Researcher: How can a nanobody grip a site where exposed strand backbone lies beside acidic and hydrophobic side chains? The target is a DUF1433 domain-containing protein from Staphylococcus epidermidis.

Target sequence: MKRKSQKQNIMMNKKKITLFLKYNMKDFRGIKFTEHKRNQMGNFVFKGYVNDDKNKNFTATAYHDDDYQFEGTIGWSEGLSELEKVDLKSVSEIKKEEKNKKDEN

Starting nanobody: QVQLQESGGGLVQAGGSLRLSCAASGRTSSIKLMGWFRQAPGKEREFVAAVSLSRGKTYYADSVKGRFTISRDNAKNTVFLQMNSLKPEDTAVYYCAGSGLPGILKYGDLYDYWGKGTQVTVSS

Predicted complex (target, then binder):
């Protein structure tokens, strides 16, 4: 795999994780990624935290089987769980809603 | 050391109901999310439902929404799966699973603890 292609994939995955957390967590003020590496199955695992608070951390796994949409592959700490909104939306649903909103304006 | 034990499986007519239970024992404080997967013959294991033990937040596969309800007991060591309006395609071995992280975890390899499974058979 070419180095440039892998860097682009990492950036896209970070954008999807950010989008998910931004729309599904109350009081989202920012995100910091602390590491990414492959697990034993070869999937990239991304770790980080939100709101400049390391107790509000997450672990997201990029699965080929769901085309890297993170539709069921994000876990988070109890500290971050306290910020969950009542009805969580998938990355796919969020992207559809953003497109519909732009079309209406 | 965490042990998960399922119960409540069996044979039921289409349109009927069953209630599965999964009891956790051992170091249960390490479990933050408990849920159910199922595997039909010749198919891959698939996510059914999960509940956060601390917050009670629930997650469902689309195929079971409106028919299945996951819940937890007050001691947060047992989860239940109420299965209503059962269909022949719900026939599978149902596995209880536990994770040390809450979140949206719909893939089995993201779960740390597993029960041995209980058979659910829905006849037409």
């Amino acid at each position: 795999m070419k180095r440039k292609s892998q860097k682009q994939n990492i950036m896209m995955n970070k954008k999807k994780i950010t989008l998910f957390l931004k729309y599904n967590m109350k009081d989202f003020r920012g995100i910091k990624f602390t590491e990414h590496k492959r697990n034993q199955m070869g999937n990239f695992v991304f770790k980080g935290y939100v709101n400049d608070d390391k107790n509000k951390n997450f672990t997201a796994t990029a699965y080929h089987d769901d085309d890297y949409q993170f539709e069921g592959t994000i876990g988070w700490s109890e500290g971050l769980s306290e910020l969950e909104k009542v009805d969580l939306k998938s990355v796919s649903e969020i992207k559809k809603e953003e497109k519909n909103k732009k079309d209406e304006n | 050391q965490v042990q998960l034990q399922e119960s409540g499986g069996g044979l039921v007519q289409a349109g009927g109901s069953l209630r599965l239970s999964c009891a956790a024992s051992g170091r249960t404080s390490s479990i933050k999310l408990m849920g159910w997967f199922r595997q039909a013959p010749g198919k891959e294991r698939e996510f059914v439902a999960a509940v956060s033990l601390s917050r009670g937040k629930t997650y469902y596969a689309d195929s079971v929404k409106g028919r299945f309800t996951i819940s937890r007991d007050n001691a947060k060591n047992t989860v239940f799966l109420q299965m209503n309006s059962l269909k022949p395609e719900d026939t599978a071995v149902y596995y209880c699973a536990g994770s040390g992280l809450p979140g949206i975890l719909k893939y089995g390899d993201l779960y740390d603890y597993w029960g041995k499974g209980t058979q659910v058979t829905v006849s037409s």

Modeller: All structures and binding effects here are computed, and none is measured. Numbering runs sequentially along each chain, and changes always refer to the binder. At the start, CDR3 pairs with the backbone of the target's G72–W76 strand, while CDR1 and CDR2 reach target E78, S81, E84 and L88.

Researcher: Does K57E make a better or a worse binder?

Modeller: A worse one, by prediction. In CDR2, K57 hydrogen-bonds to the backbone of target V86 and rests against L88. Glutamate cannot donate that bond and may be repelled by target E84. The variant has no reliable docked arrangement.

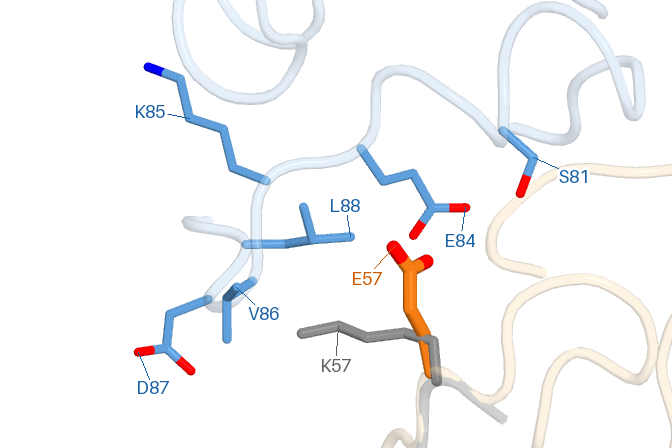
K57E overlaid on the earlier pose near target E84, V86 and L88, with the old side chain gray, the new orange and target residues blue. Dashes in these pictures mark polar contacts in a single prediction; only those that persist from model to model count as bonds in the text.

Researcher: Would Y59I/G103I/L105K be a gain or a loss?

Modeller: A predicted loss. Isoleucine removes the CDR2 hydroxyl that bonds to target E84, while G103 and L105 in CDR3 only graze the target strand. The model cannot place this variant confidently, and no single change can be blamed.

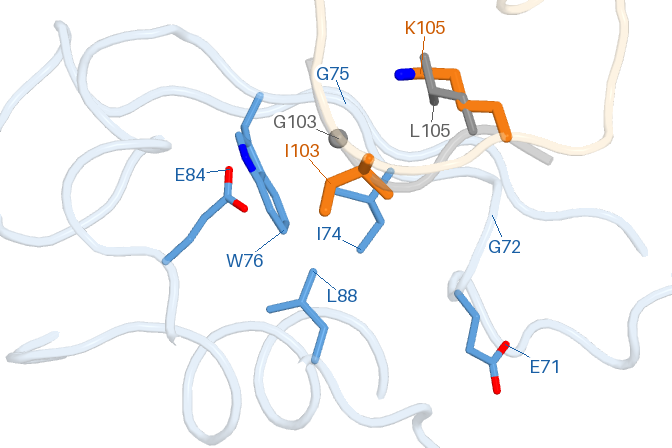
G103I/L105K near target G72, I74, G75 and W76.

Researcher: Gain, loss or no change from Y107E?

Modeller: Loss, as modelled. The CDR3 tyrosine lies against target Y63 and T73. The new placement is uncertain, but glutamate probably suffers from losing the ring and bringing negative charge near target D65 and D66.

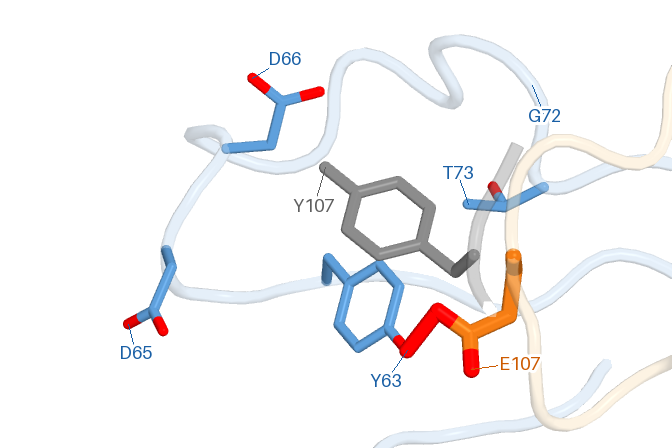
Y107E near target Y63, D65, D66 and T73.

Researcher: After G103R, does binding go down?

Modeller: Yes, predicted binding falls, and no dependable pose emerges. G103 brushes target I74, G75 and W76 between two binder residues that make backbone bonds. Arginine may be too bulky here, or the loop may need glycine's flexibility.

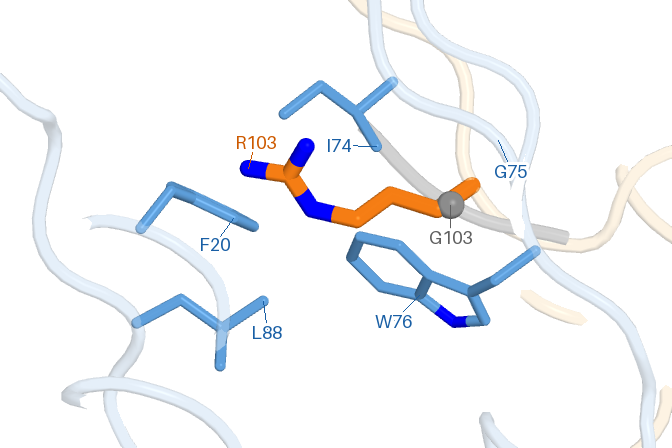
G103R overlaid on the earlier pose near target I74, G75 and W76.

Researcher: Tell me if L33G compromises binding.

Modeller: Yes, the prediction is weaker, with docking unresolved. L33 in CDR1 has no consistent contact with the target, so contacts don't explain this. It might support the binder's own loops.

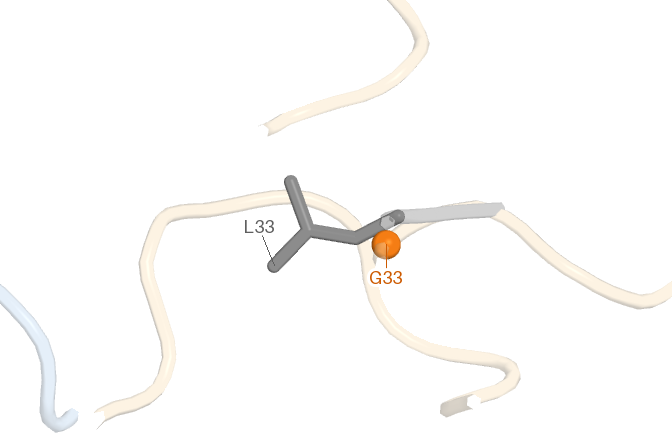
L33G, with no target residue close enough to draw.

Researcher: Is the binder better or worse with R55K/G103L/D109E?

Modeller: Worse, computationally, with no settled pose. R55 in CDR2 bonds to the backbone of target S81, and D109 in CDR3 to target Y63. Both replacements keep the charge but alter the reach, while leucine adds bulk at 103. Any of these could contribute.

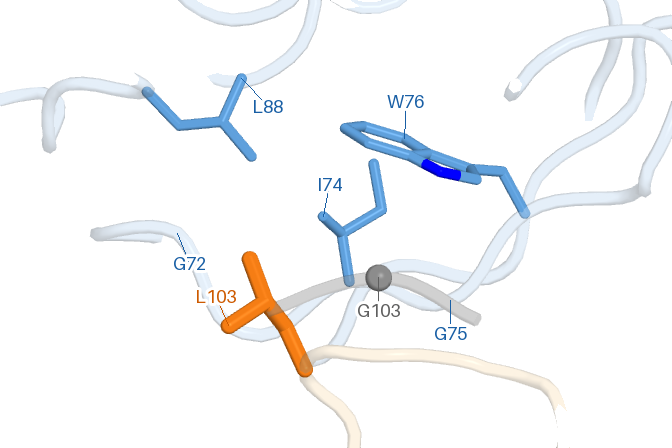
G103L near target I74, G75, W76 and L88.

Researcher: Would S54D/L105V/Y107L bring a gain or a loss?

Modeller: A loss is expected. S54 in CDR2 hydrogen-bonds to target E78, which aspartate could repel. Valine shortens 105, and leucine removes the ring lying on target Y63. With the complex poorly defined, these remain possible causes only.

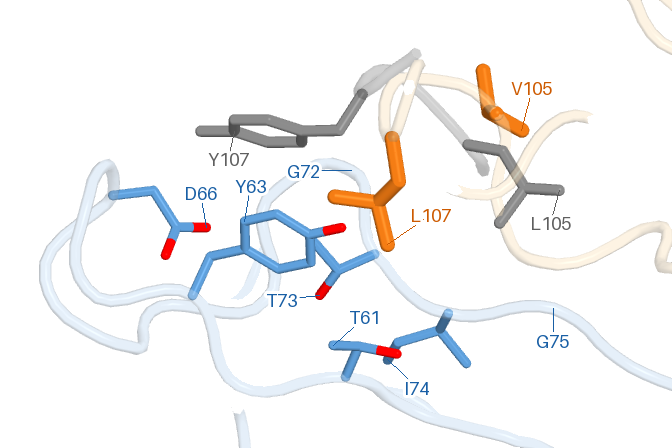
L105V/Y107L overlaid on the earlier pose near target Y63, T73 and I74.

Researcher: Gain, loss or no change for L101I/D109R/L110N?

Modeller: Loss, in the prediction. In CDR3, L101 skims target W76, D109 bonds to Y63 and L110 leans on T73. Reversing the charge at 109 or making 110 polar could disturb that patch, but no trustworthy pose shows what happens.

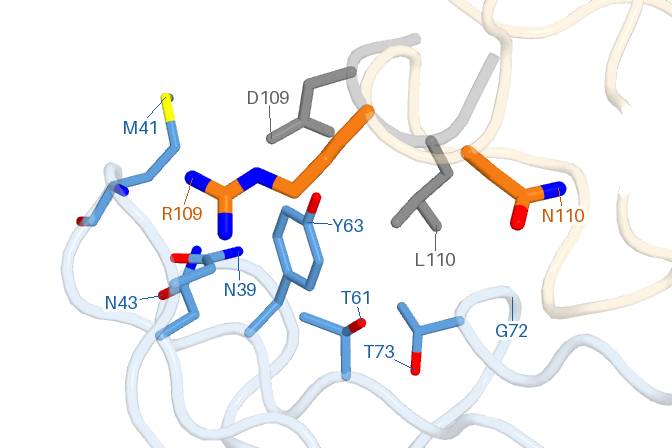
D109R/L110N overlaid on the earlier pose near target M41, Y63 and T73.

Researcher: Does binding drop with K57R?

Modeller: No, it is predicted to rise. Arginine keeps lysine's contacts with target V86 and L88, and adds a salt bridge to E84 and a bond to the K85 backbone. Its broad, positive guanidinium can serve several acceptors, which would also fit glutamate's result here. This becomes the current lead.

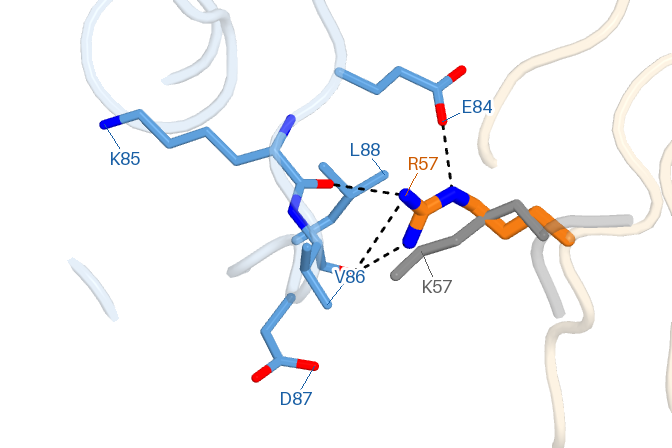
K57R near target E84, K85, V86 and L88.

Researcher: Does R55I compromise binding?

Modeller: Yes, modelled binding is weaker than in the current lead. R55 sits against target S81, whereas isoleucine touches E84. A hydrocarbon probably suits that acidic neighbour less than a positive side chain does.

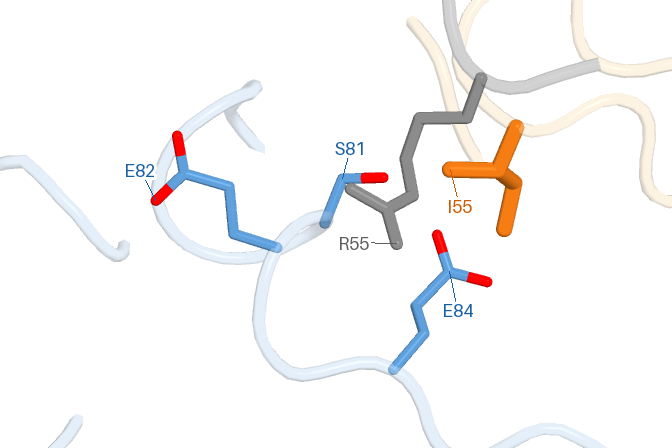
R55I near target S81, E82 and E84.

Researcher: Better or worse with Y59F/P102D/L110V?

Modeller: Far better, by prediction. At CDR3 position 102, proline lies on target W76 and S77. Aspartate keeps its backbone bond to W76 and adds a hydrogen bond to S81, despite the like charge of target E84 nearby. Binder Y59 by now only grazes target L88, and L110 touches Y63 and T73; neither replacement holds a steady contact.

Elsewhere, binder Y107 gains target G72, R57 loses its bonds to the K85 and V86 backbone, and I104 leaves F20. This variant alone cannot apportion credit, and all three changes enter the current lead.

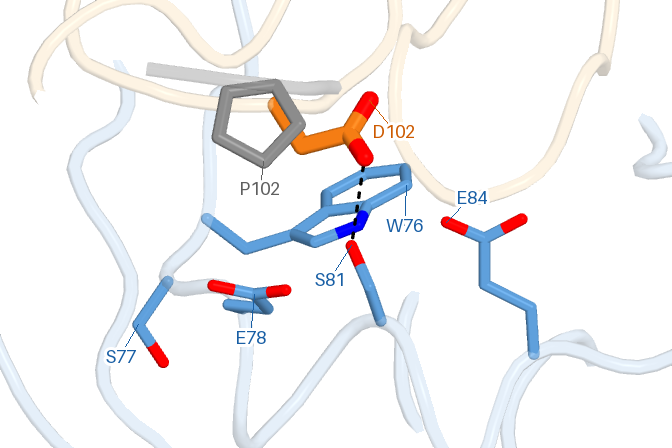
P102D near target W76, S77, S81 and E84.

Researcher: Would D102P be a gain or a loss?

Modeller: A large predicted loss, leaving no credible pose. Restoring proline alone shows that aspartate matters in this background. Proline cannot make the bond to target S81, and it also restricts the loop's backbone.

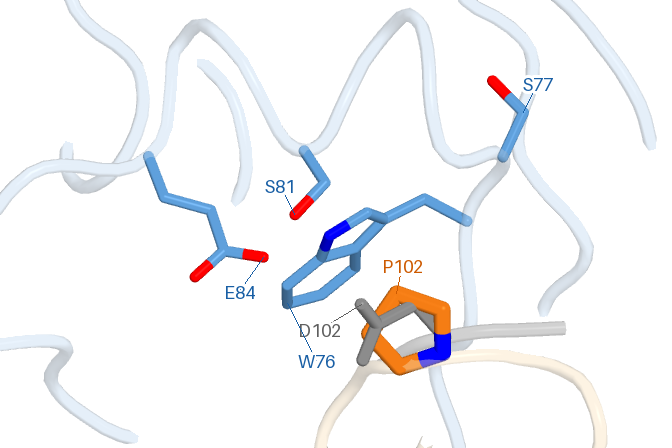
D102P near target W76, S77, S81 and E84.

Researcher: Gain, loss or no change from L101W?

Modeller: Gain, as computed. Leucine in the current lead rests only on target G75. Tryptophan spreads across target N57, F58, T59, G75, W76 and S77, though binder Y107 loses G72. The wide indole probably helps by covering neighbouring strands. W101 joins the current lead.

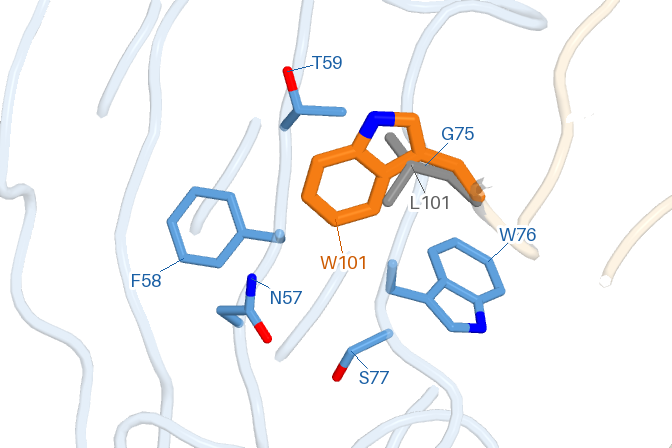
L101W near target N57, F58, T59 and G75–S77.

Researcher: Does binding go down after D102F?

Modeller: Yes, sharply in the prediction. Phenylalanine keeps the backbone bond to target W76 and touches S77, E78 and S81, but cannot hydrogen-bond to S81. Binder R57 regains its bond to target V86, while W101 loses N57 and I104 loses its backbone bond to T73. As with proline, a small polar group seems more valuable here than nonpolar contact.

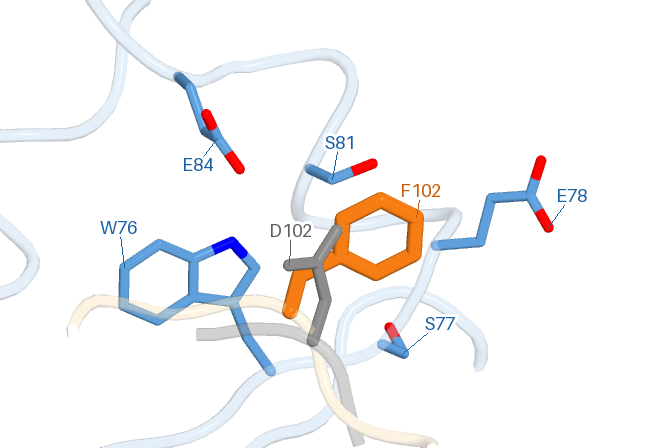
D102F near target W76, S77, E78 and S81.

Researcher: Tell me whether F59Y/W101E/D102G compromises binding.

Modeller: Yes, the predicted damage is large, and the placement is unreliable. Position 59, which has no steady contact, regains its hydroxyl. More plausibly, the harm comes from removing both the indole over the target strands and the carboxylate bonded to target S81, though the changes aren't separated.

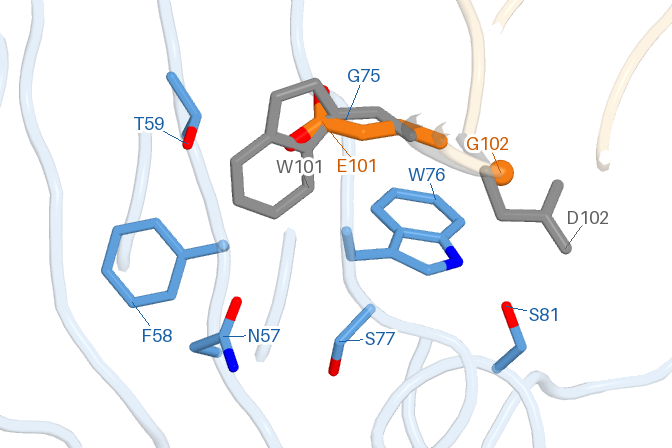
W101E/D102G near target N57, T59, W76 and S81.

Researcher: Is G103Y/L105I/V110R a better or a worse binder?

Modeller: Much worse, as modelled, with no convincing complex. L105 now lies along target T73, I74 and G75, where isoleucine's branching may fit poorly. Tyrosine could crowd position 103, and arginine adds charge where V110 has no lasting contact. Their separate effects are unknown.

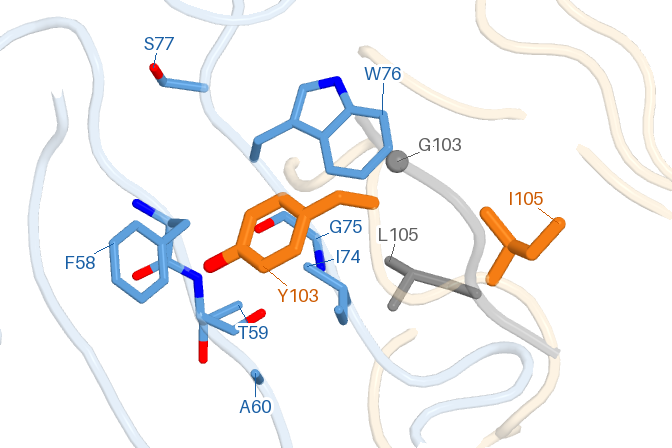
G103Y/L105I overlaid on the earlier pose near target T59, I74, G75 and W76.

Researcher: Which design is best overall?

Modeller: The one carrying K57R/Y59F/L101W/P102D/L110V. It is predicted to bind far better than the start, with a confidently modelled interface.

Final nanobody: QVQLQESGGGLVQAGGSLRLSCAASGRTSSIKLMGWFRQAPGKEREFVAAVSLSRGRTFYADSVKGRFTISRDNAKNTVFLQMNSLKPEDTAVYYCAGSGWDGILKYGDVYDYWGKGTQVTVSS

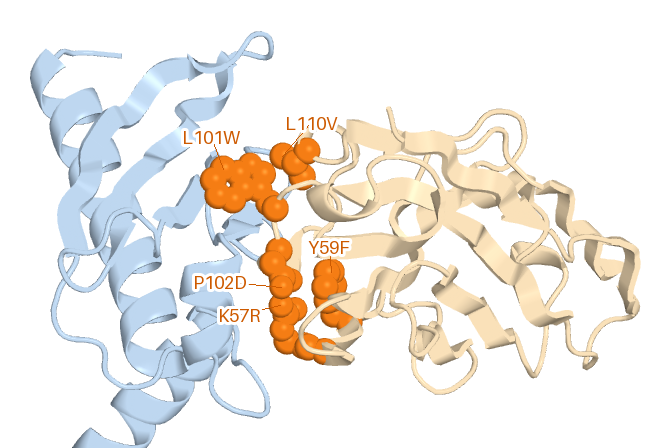
The whole final complex, with the target pale blue, the binder pale orange and side chains that differ from the start as orange spheres.

Researcher: What does this target want from a binder?

Modeller: The predictions favor a CDR3 whose residues 102, 104 and 106 pair with the backbone of the target's G72–W76 strand. Along it, they favor a broad aromatic at 101, aspartate at 102 to reach target S81, and tyrosine at 107 against target Y63 and T73. Binder L105 also lines the strand and D109 bonds to Y63, though neither is changed alone.

The acidic flank suits positive side chains: binder K32 pairs with target E78, and R55 and R57 with E84. The predictions argue against glutamate at 57 or 107, isoleucine at 55, proline or phenylalanine at 102, and glycine at 33. Position 103 appears best left as glycine, since every variant enlarging it fares worse, although only arginine is tried on its own.